# Reading an antibody interface with a Cas4 family exonuclease

A lone tryptophan sits in a loop of this site on the Klausavirus Cas4 family exonuclease, the target of the antibody Fv below. All structures and binding effects here are computed, not measured.

Target sequence: MTTYPQPLRDLATLVVTAQHAWTTETELQASIAETLKAAGLDPTREVVLSGGLGRVDLMVGKVGVEVKIKGSWQQLTRQVMRYTHAPEIGALLVITTKAAHAQNVPVQANGKPILTVFLNGAF

Starting Fv: VH: QITLKESGPTLVKPTQTLTLTCTFSGFSLSTPKVYYSWIRQPPGKALEWLASIDSDDDKVNNPSLKSRLTVTKDTSKNQVVLTMTNMDPVDTATYYCARRRYDPKLGQLIEIWGQGTLVTVSS VL: DIQMTQSPSSLSTSVGDRVTITCRASQDILYLVAWYQQKPGKAPKLLIYAASTLQSGVASRFSGSGSGTDFTFTISSLQPEDVATYFCQQEYSGVETFGQGTKLEIK

A model of the two together, with the target as the first chain:
Amino acid sequence: MTTYPQPLRDLATLVVTAQHAWTTETELQASIAETLKAAGLDPTREVVLSGGLGRVDLMVGKVGVEVKIKGSWQQLTRQVMRYTHAPEIGALLVITTKAAHAQNVPVQANGKPILTVFLNGAF
Amino acid sequence: QITLKESGPTLVKPTQTLTLTCTFSGFSLSTPKVYYSWIRQPPGKALEWLASIDSDDDKVNNPSLKSRLTVTKDTSKNQVVLTMTNMDPVDTATYYCARRRYDPKLGQLIEIWGQGTLVTVSS
Amino acid sequence: DIQMTQSPSSLSTSVGDRVTITCRASQDILYLVAWYQQKPGKAPKLLIYAASTLQSGVASRFSGSGSGTDFTFTISSLQPEDVATYFCQQEYSGVETFGQGTKLEIK
Repeated sequence: MTTYPQPLRDLATLVVTAQHAWTTETELQASIAETLKAAGLDPTREVVLSGGLGRVDLMVGKVGVEVKIKGSWQQLTRQVMRYTHAPEIGALLVITTKAAHAQNVPVQANGKPILTVFLNGAF
Repeated sequence: QITLKESGPTLVKPTQTLTLTCTFSGFSLSTPKVYYSWIRQPPGKALEWLASIDSDDDKVNNPSLKSRLTVTKDTSKNQVVLTMTNMDPVDTATYYCARRRYDPKLGQLIEIWGQGTLVTVSS
Repeated sequence: DIQMTQSPSSLSTSVGDRVTITCRASQDILYLVAWYQQKPGKAPKLLIYAASTLQSGVASRFSGSGSGTDFTFTISSLQPEDVATYFCQQEYSGVETFGQGTKLEIK
């Protein structure tokens, strides 16, 4: 049984209980950012990670939020594993519309929790 | 009006391979952000999800049946196909196909099921 | 693998009564539960997703609530056409798991 930190669960709950209207990944990212802002949080969009490790779609404190509407679970796994090396990242929240991501992406890496939420079934 | 129709054999002998076809009317399989699933229900028992394929051909299978299942799409025929190997009498069930689509205008999921087809596995 | 345990397994009650069915997940699944209705000889019909969101065209007497591991499905005033089996389903893991069902009858 996987137990996630309450702040990570709270963030996931805010996102999955909101209504999101989108056709592109960028629109879904924007909708999520607005949801978090409306809840009194301070999301930062398109954050470049130290060490050339990449760019995460959103950050809230030390939680990186990655949004996916396409792509393979193997590609996403490599991406989230890479992100867990960044000191800015204490946990990852993956919001996906792809069931394969929710089924296959690891629940932790480098001691950092990864919570993957299948949004397509949550609306 | 969108409809789904399951077709295939109604009687299969043990060890044979079952192939079921779900044919869509009023809907193109090239439509993005759509999930197609196969679910079965043994008589008087719970629903069991088998496999899903999305509009990008990404697949997920029930892990307990993974080696036996293949799901594919044929966009030119507007069909989703399930293949299940090594059939056994315990696989006797009504087999359903279903489609789940996210409607971005409404921000809502819309789910439609076929009527189902009974497949009996018997010597 | 996430198990979904429904209670009760069967229920017999009167037209107009409030009906409550519960579902417990073997782990925290946030709000990611759906509720289905299945009438005899028919395909399941999605009623509720994301714990509490009604599918379009579903009567307002149906509702859902809960989060984490404990979820509740309610019919506020039972109607004759509501005789069916009801299932919960988790949608958290990408492995869709259904509860064993609750058979609802009118006495």

Antibody residues are marked VH or VL and numbered sequentially along each chain; unmarked residues are the target's. Each mutant is compared with the parent sequence, the best design up to that point.

## CDR-L3 and the heavy-chain loops

Problem: What happens when CDR-L3 receives VL Glu91 to Arg and VL Gly94 to Pro?

Solution: Predicted binding is greatly improved, and both edits are kept. The old residues only graze the target. In a shifted pose, VL Arg91 rests against Gly121, while VL Pro94 nestles among Ala99, Ala102, Gln103 and Phe118. Proline may fill this largely nonpolar patch and stiffen the loop, but the edits cannot be credited separately. Elsewhere, VH Asp54 trades its Lys98 salt bridge for a hydrogen bond to Asn120.

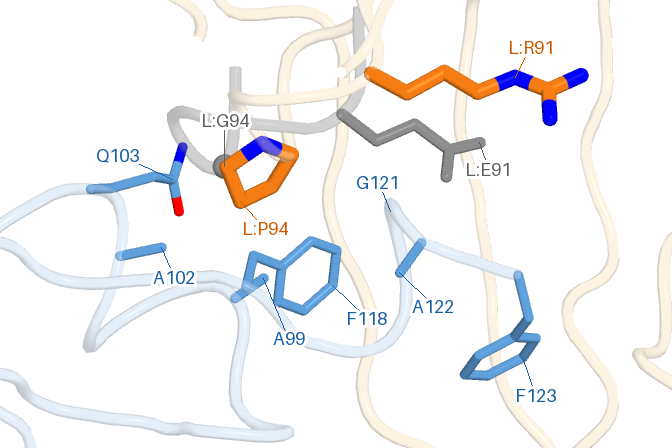
VL Glu91 to Arg and VL Gly94 to Pro, with old side chains gray, new ones orange, and target residues including Ala99, Phe118 and Gly121 blue. The close-ups each come from a single predicted structure, whose polar contacts are dashed; the text goes by what most predictions agree on, which may be fewer bonds.

Problem: How does VH Lys33 to Phe in CDR-H1 fare alongside VH Pro104 to Ser in CDR-H3?

Solution: Computed binding goes down, so the parent sequence stays. VH Phe33 still touches Trp22 but cannot donate lysine's hydrogen bond to its backbone. VH Ser104 gains contact with Ala21, and the salt bridges to Lys98 rearrange. The missing hydrogen bond is one plausible cost.

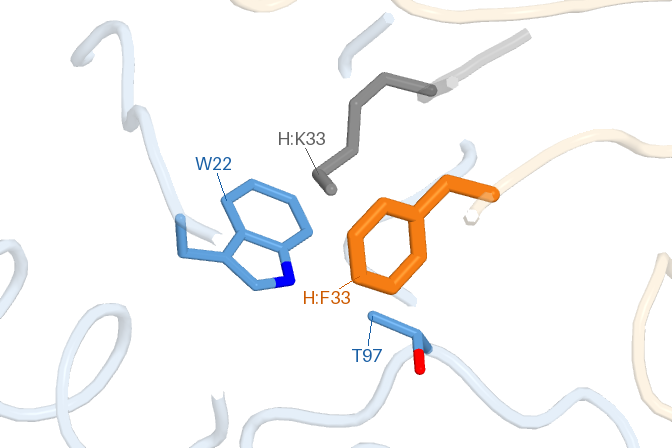
VH Lys33 to Phe, with Trp22 and Thr97.

Problem: What does VL Pro94 to Arg do?

Solution: It is expected to reduce affinity sharply and is dropped. The mutant cannot be placed reliably on the target, so its contacts are unknown. A long, charged side chain probably fits poorly where proline met Ala99, Ala102 and Phe118.

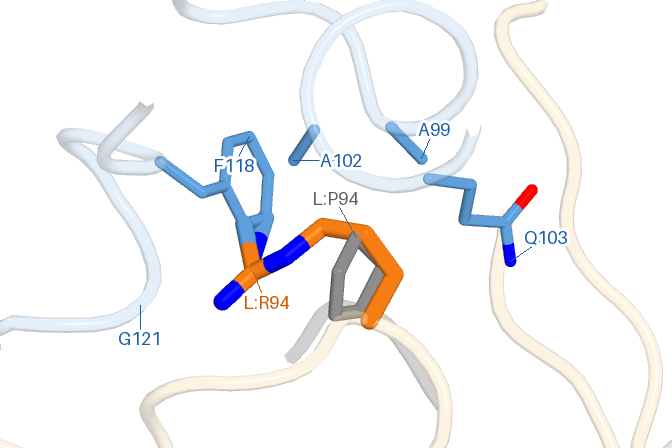
VL Pro94 to Arg, with Ala99, Ala102, Gln103 and Phe118.

Problem: What follows from VH Pro104 to Thr alone?

Solution: Predicted binding is essentially unchanged, and proline is retained. Neither residue holds a lasting contact with the target, which may explain the tolerance.

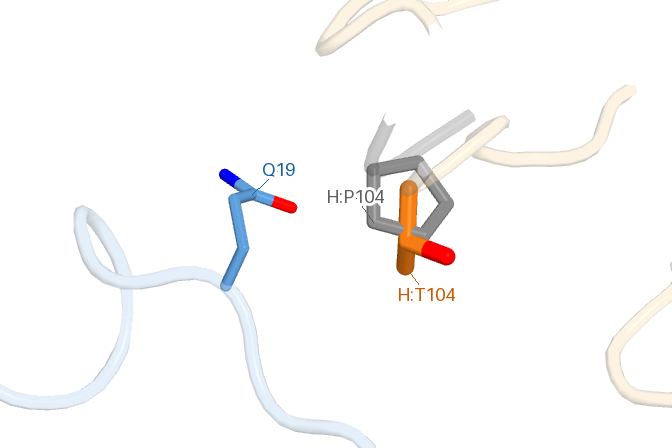
VH Pro104 to Thr, with Gln19.

## CDR-H2, CDR-H1 and the light chain

Problem: What is the effect of VH Asp58 to Tyr in CDR-H2 with VL Tyr92 to Asp in CDR-L3?

Solution: The mutant scores far below the parent sequence and is set aside. VH Asp58 formed a salt bridge with Lys98 and a hydrogen bond to the Ala99 backbone. As the pose moves, its replacement lies against Ala99 and Ala100 and bonds to Asn104. VL Asp92 loses tyrosine's contact with Leu115 and its hydrogen bonds to Tyr4 and Thr116. Losing either the charge pair or the nonpolar contact could be responsible.

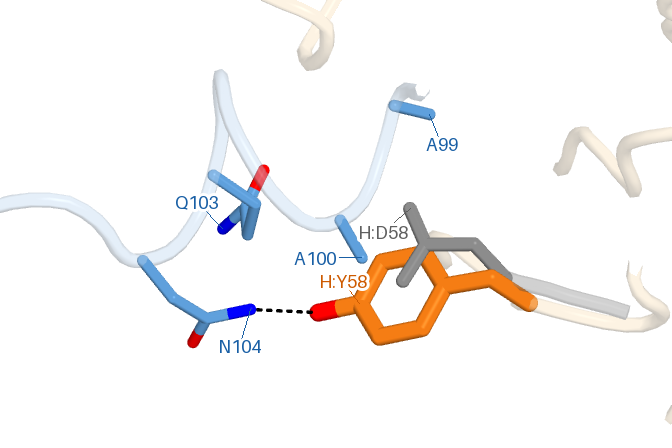
VH Asp58 to Tyr, with Ala99, Ala100 and Asn104, the old binder overlaid on the new pose.

Problem: How does VH Asp58 to Gly combine with VL Leu30 to Gln in CDR-L1?

Solution: Computed binding falls steeply, and neither edit is kept. The model gives no dependable arrangement for this complex. Glycine removes the carboxylate that paired with Lys98, while glutamine puts a polar amide where leucine lay along Arg9; either might matter.

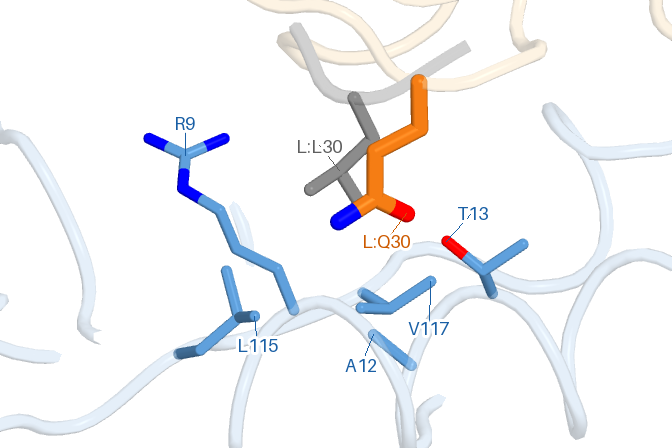
VL Leu30 to Gln, with Arg9, Ala12 and Thr13.

Problem: What comes of VH Lys33 to Arg together with VL Tyr92 to Phe?

Solution: The pair is expected to enhance affinity and joins the parent sequence. VH Arg33 preserves both the contact with Trp22 and the bond to its backbone. VL Phe92 stays against Leu115 without the hydrogen bonds to Tyr4 and Thr116, suggesting that the ring matters more than those bonds. The contacts do not explain the gain or show which edit supplies it.

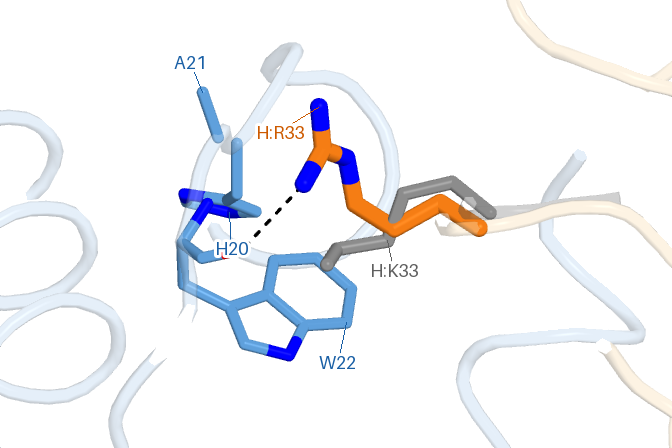
VH Lys33 to Arg, with His20, Ala21 and Trp22.

Problem: What about VH Asp58 to Glu with VL Gln55 to Ala in CDR-L2?

Solution: Predicted binding is greatly reduced, and the pair is discarded. VH Glu58 touches Lys98 and Ala100 but makes neither the salt bridge nor the bond to Ala99, and VH Arg33 loses its bond to Trp22. VL position 55 has no stable contact before or after. Glutamate's extra methylene may misplace the charge, although an indirect effect of the VL edit remains possible.

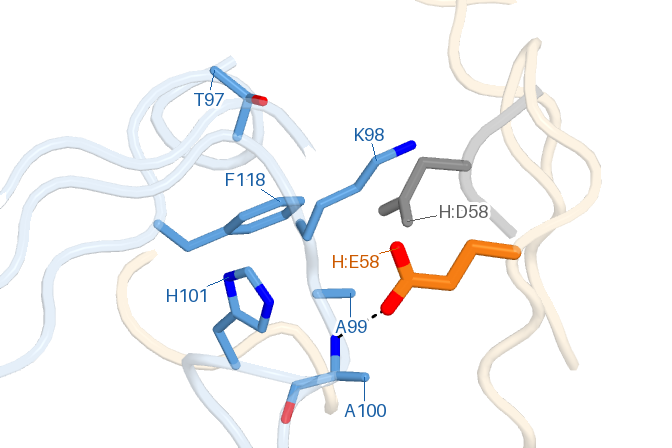
VH Asp58 to Glu, with Lys98, Ala99 and Ala100.

Problem: How does the design respond to VH Arg33 to Gly?

Solution: Computed binding goes down, so arginine stays. Glycine gives up both the packing and the hydrogen bond at Trp22. Because this edit comes alone, it supports a contribution from the side chain that reaches the tryptophan loop.

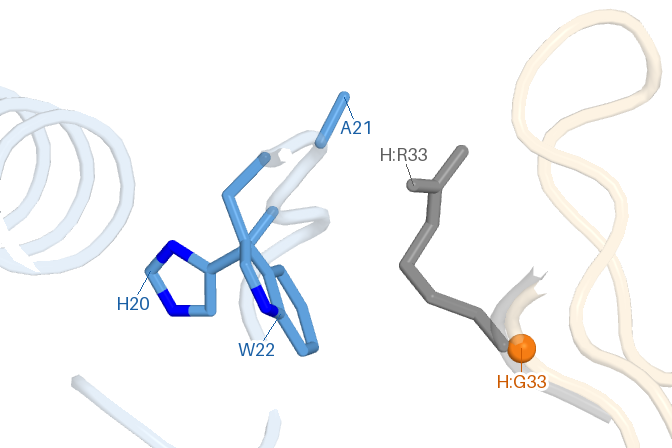
VH Arg33 to Gly, with His20, Ala21 and Trp22.

## The target's C-terminal segment

Problem: What does VL Leu32 to Asp do in CDR-L1?

Solution: This mutant scores far below the parent sequence and is dropped. Leucine sat against Ala122, whereas aspartate only brushes Phe118, Gly121 and Ala122. A carboxylate is probably costly to strip of water beside these uncharged residues. Across the interface, the salt bridge from VH Asp58 to Lys98 also disappears.

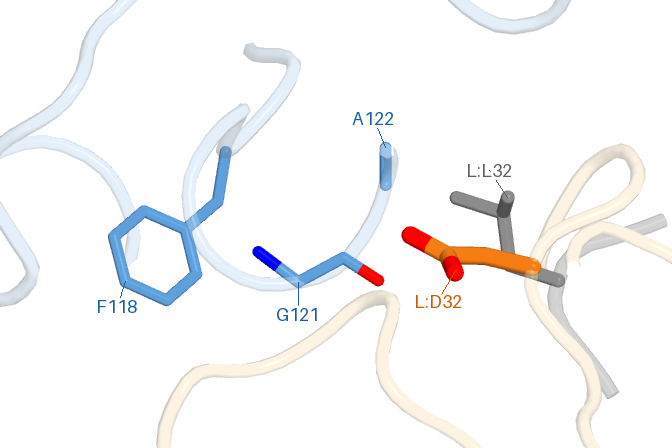
VL Leu32 to Asp, with Phe118, Gly121 and Ala122.

Problem: And VH Tyr35 to Gln in CDR-H1?

Solution: Predicted binding is reduced, and tyrosine is retained. Its ring lay against Phe118 and Asn120, while glutamine scarcely reaches Ala99 and Phe118. VH Arg100 also loses its hydrogen bond to the Asn120 backbone. A flexible amide seems a poor substitute for the broad aromatic surface.

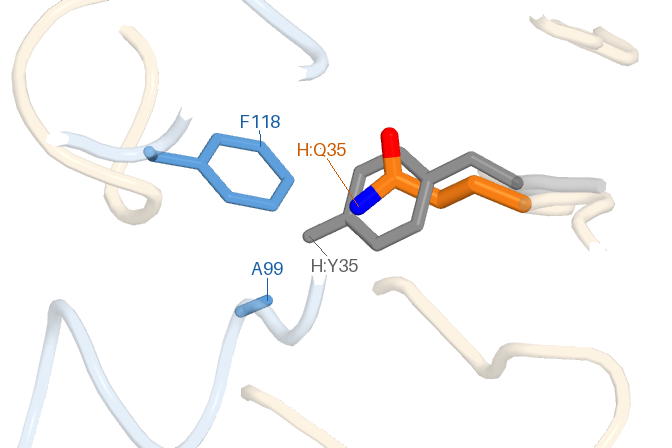
VH Tyr35 to Gln, with Ala99 and Phe118, the old binder overlaid on the new pose.

## The Arg9 helix and the adjoining loop

Problem: What results from VL Tyr31 to Ile in CDR-L1?

Solution: Computed binding goes up, and the edit is carried forward. Tyrosine touched Thr13; isoleucine keeps that contact and adds Val16, a helical turn away. Its compact, branched side chain likely suits this face of the helix, even though VL Asp28 loses contact with Tyr4.

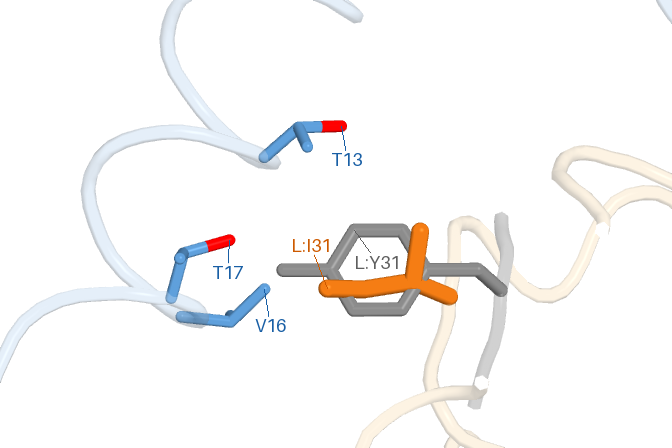
VL Tyr31 to Ile, with Thr13, Val16 and Thr17.

Problem: How do VH Arg33 to Leu and VL Leu30 to His fare together?

Solution: They are expected to reduce affinity greatly and are not kept. VH Leu33 touches Trp22 without bonding to its backbone. VL His30 retains contact with Arg9 and Ala12 and adds hydrogen bonds to Thr13 and the Arg9 backbone. Meanwhile, VH Asp54 and VH Asp58 lose their bonds to Asn120 and Ala99, respectively. The new polar contacts apparently fail to offset the losses, though neither edit can be blamed alone.

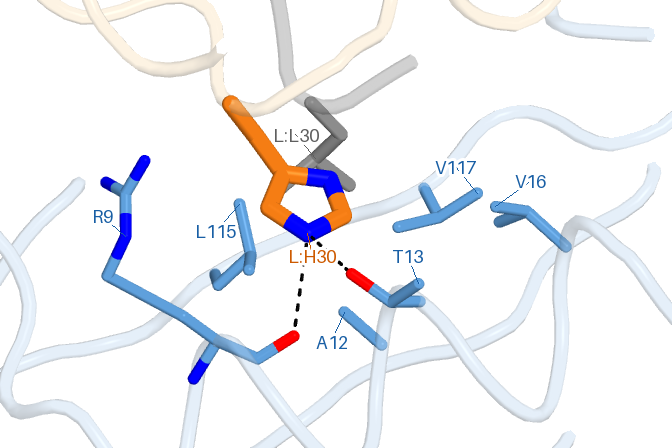
VL Leu30 to His, with Arg9, Ala12 and Thr13.

Problem: What happens when CDR-H3 takes VH Tyr102 to Pro and VH Gly107 to Tyr?

Solution: Predicted binding is about the same, and the parent sequence stands. VH position 102 exchanges contact with Gln19 for Phe123, while VH Tyr107 merely skims Gln19. These contacts may balance out or simply contribute little.

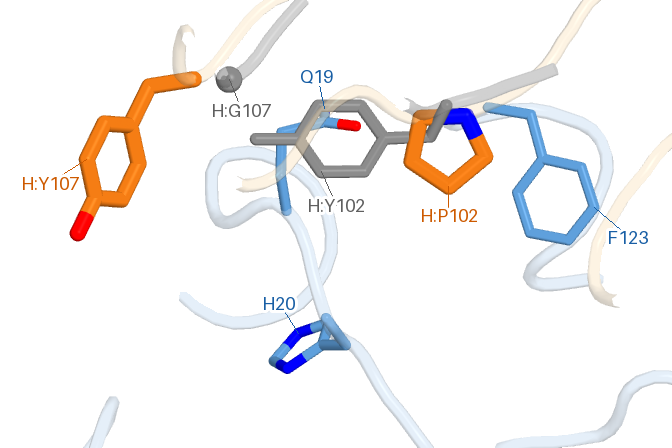
VH Tyr102 to Pro and VH Gly107 to Tyr, with Gln19, His20 and Phe123.

Problem: What is the effect of VH Arg33 to Thr with VL Leu30 to Asn?

Solution: Computed binding drops sharply, and both edits are left behind. VH Thr33 still meets Trp22 but lacks the backbone bond. VL Asn30 leaves Arg9 and Ala12 to bond with Thr13. The pose changes, and VH Arg100 lets go of Asn120 and Phe123. Lost nonpolar contact on the helix and lost hydrogen bonds plausibly share the cost.

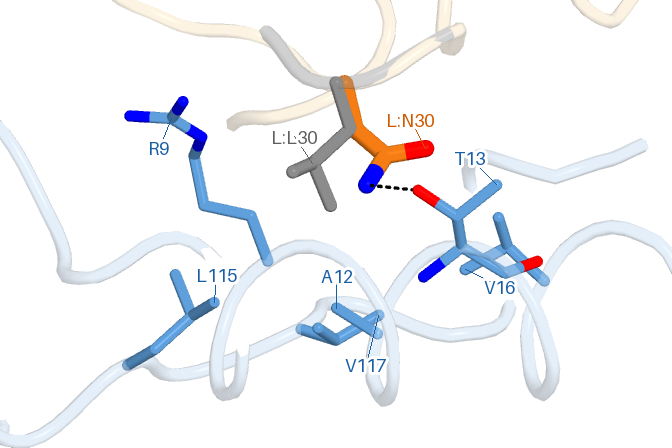
VL Leu30 to Asn, with Arg9, Ala12 and Thr13.

## The whole interface

The best design overall carries VH Lys33 to Arg, VL Tyr31 to Ile, VL Glu91 to Arg, VL Tyr92 to Phe and VL Gly94 to Pro. Its predicted binding is far better than that of the starting Fv, and its interface is modelled with confidence.

Final Fv: VH: QITLKESGPTLVKPTQTLTLTCTFSGFSLSTPRVYYSWIRQPPGKALEWLASIDSDDDKVNNPSLKSRLTVTKDTSKNQVVLTMTNMDPVDTATYYCARRRYDPKLGQLIEIWGQGTLVTVSS VL: DIQMTQSPSSLSTSVGDRVTITCRASQDILILVAWYQQKPGKAPKLLIYAASTLQSGVASRFSGSGSGTDFTFTISSLQPEDVATYFCQQRFSPVETFGQGTKLEIK

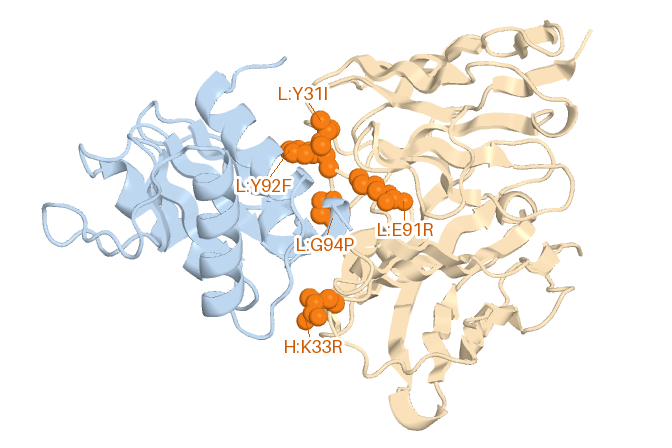
The final complex, with the target pale blue, the binder pale orange and side chains that differ from the start as orange spheres.

On the light chain, the predictions favor well-fitted nonpolar side chains: VL Leu30 and VL Ile31 along the Arg9 helix, VL Leu32 by Val16 and Ala122, VL Phe92 on Leu115, and VL Pro94 beside Ala99 and Phe118. VL Arg91 meets Gly121 and bonds to the Phe123 backbone, though its contribution is never isolated.

On the heavy chain, they favor a long hydrogen-bond donor at VH 33 for Trp22, an aromatic ring at VH 35 for Phe118, and a short acid at VH 58 for Lys98 and the Ala99 backbone. The preferences at VH 58, VL 30 and VL 92 rest on paired edits. VH 102, 104 and 107 appear more tolerant.

The predictions argue against a bulky charge at VL 94, acids at VL 32 or VL 92, polar replacements at VL 30, and assuming that glutamate can stand in for aspartate at VH 58.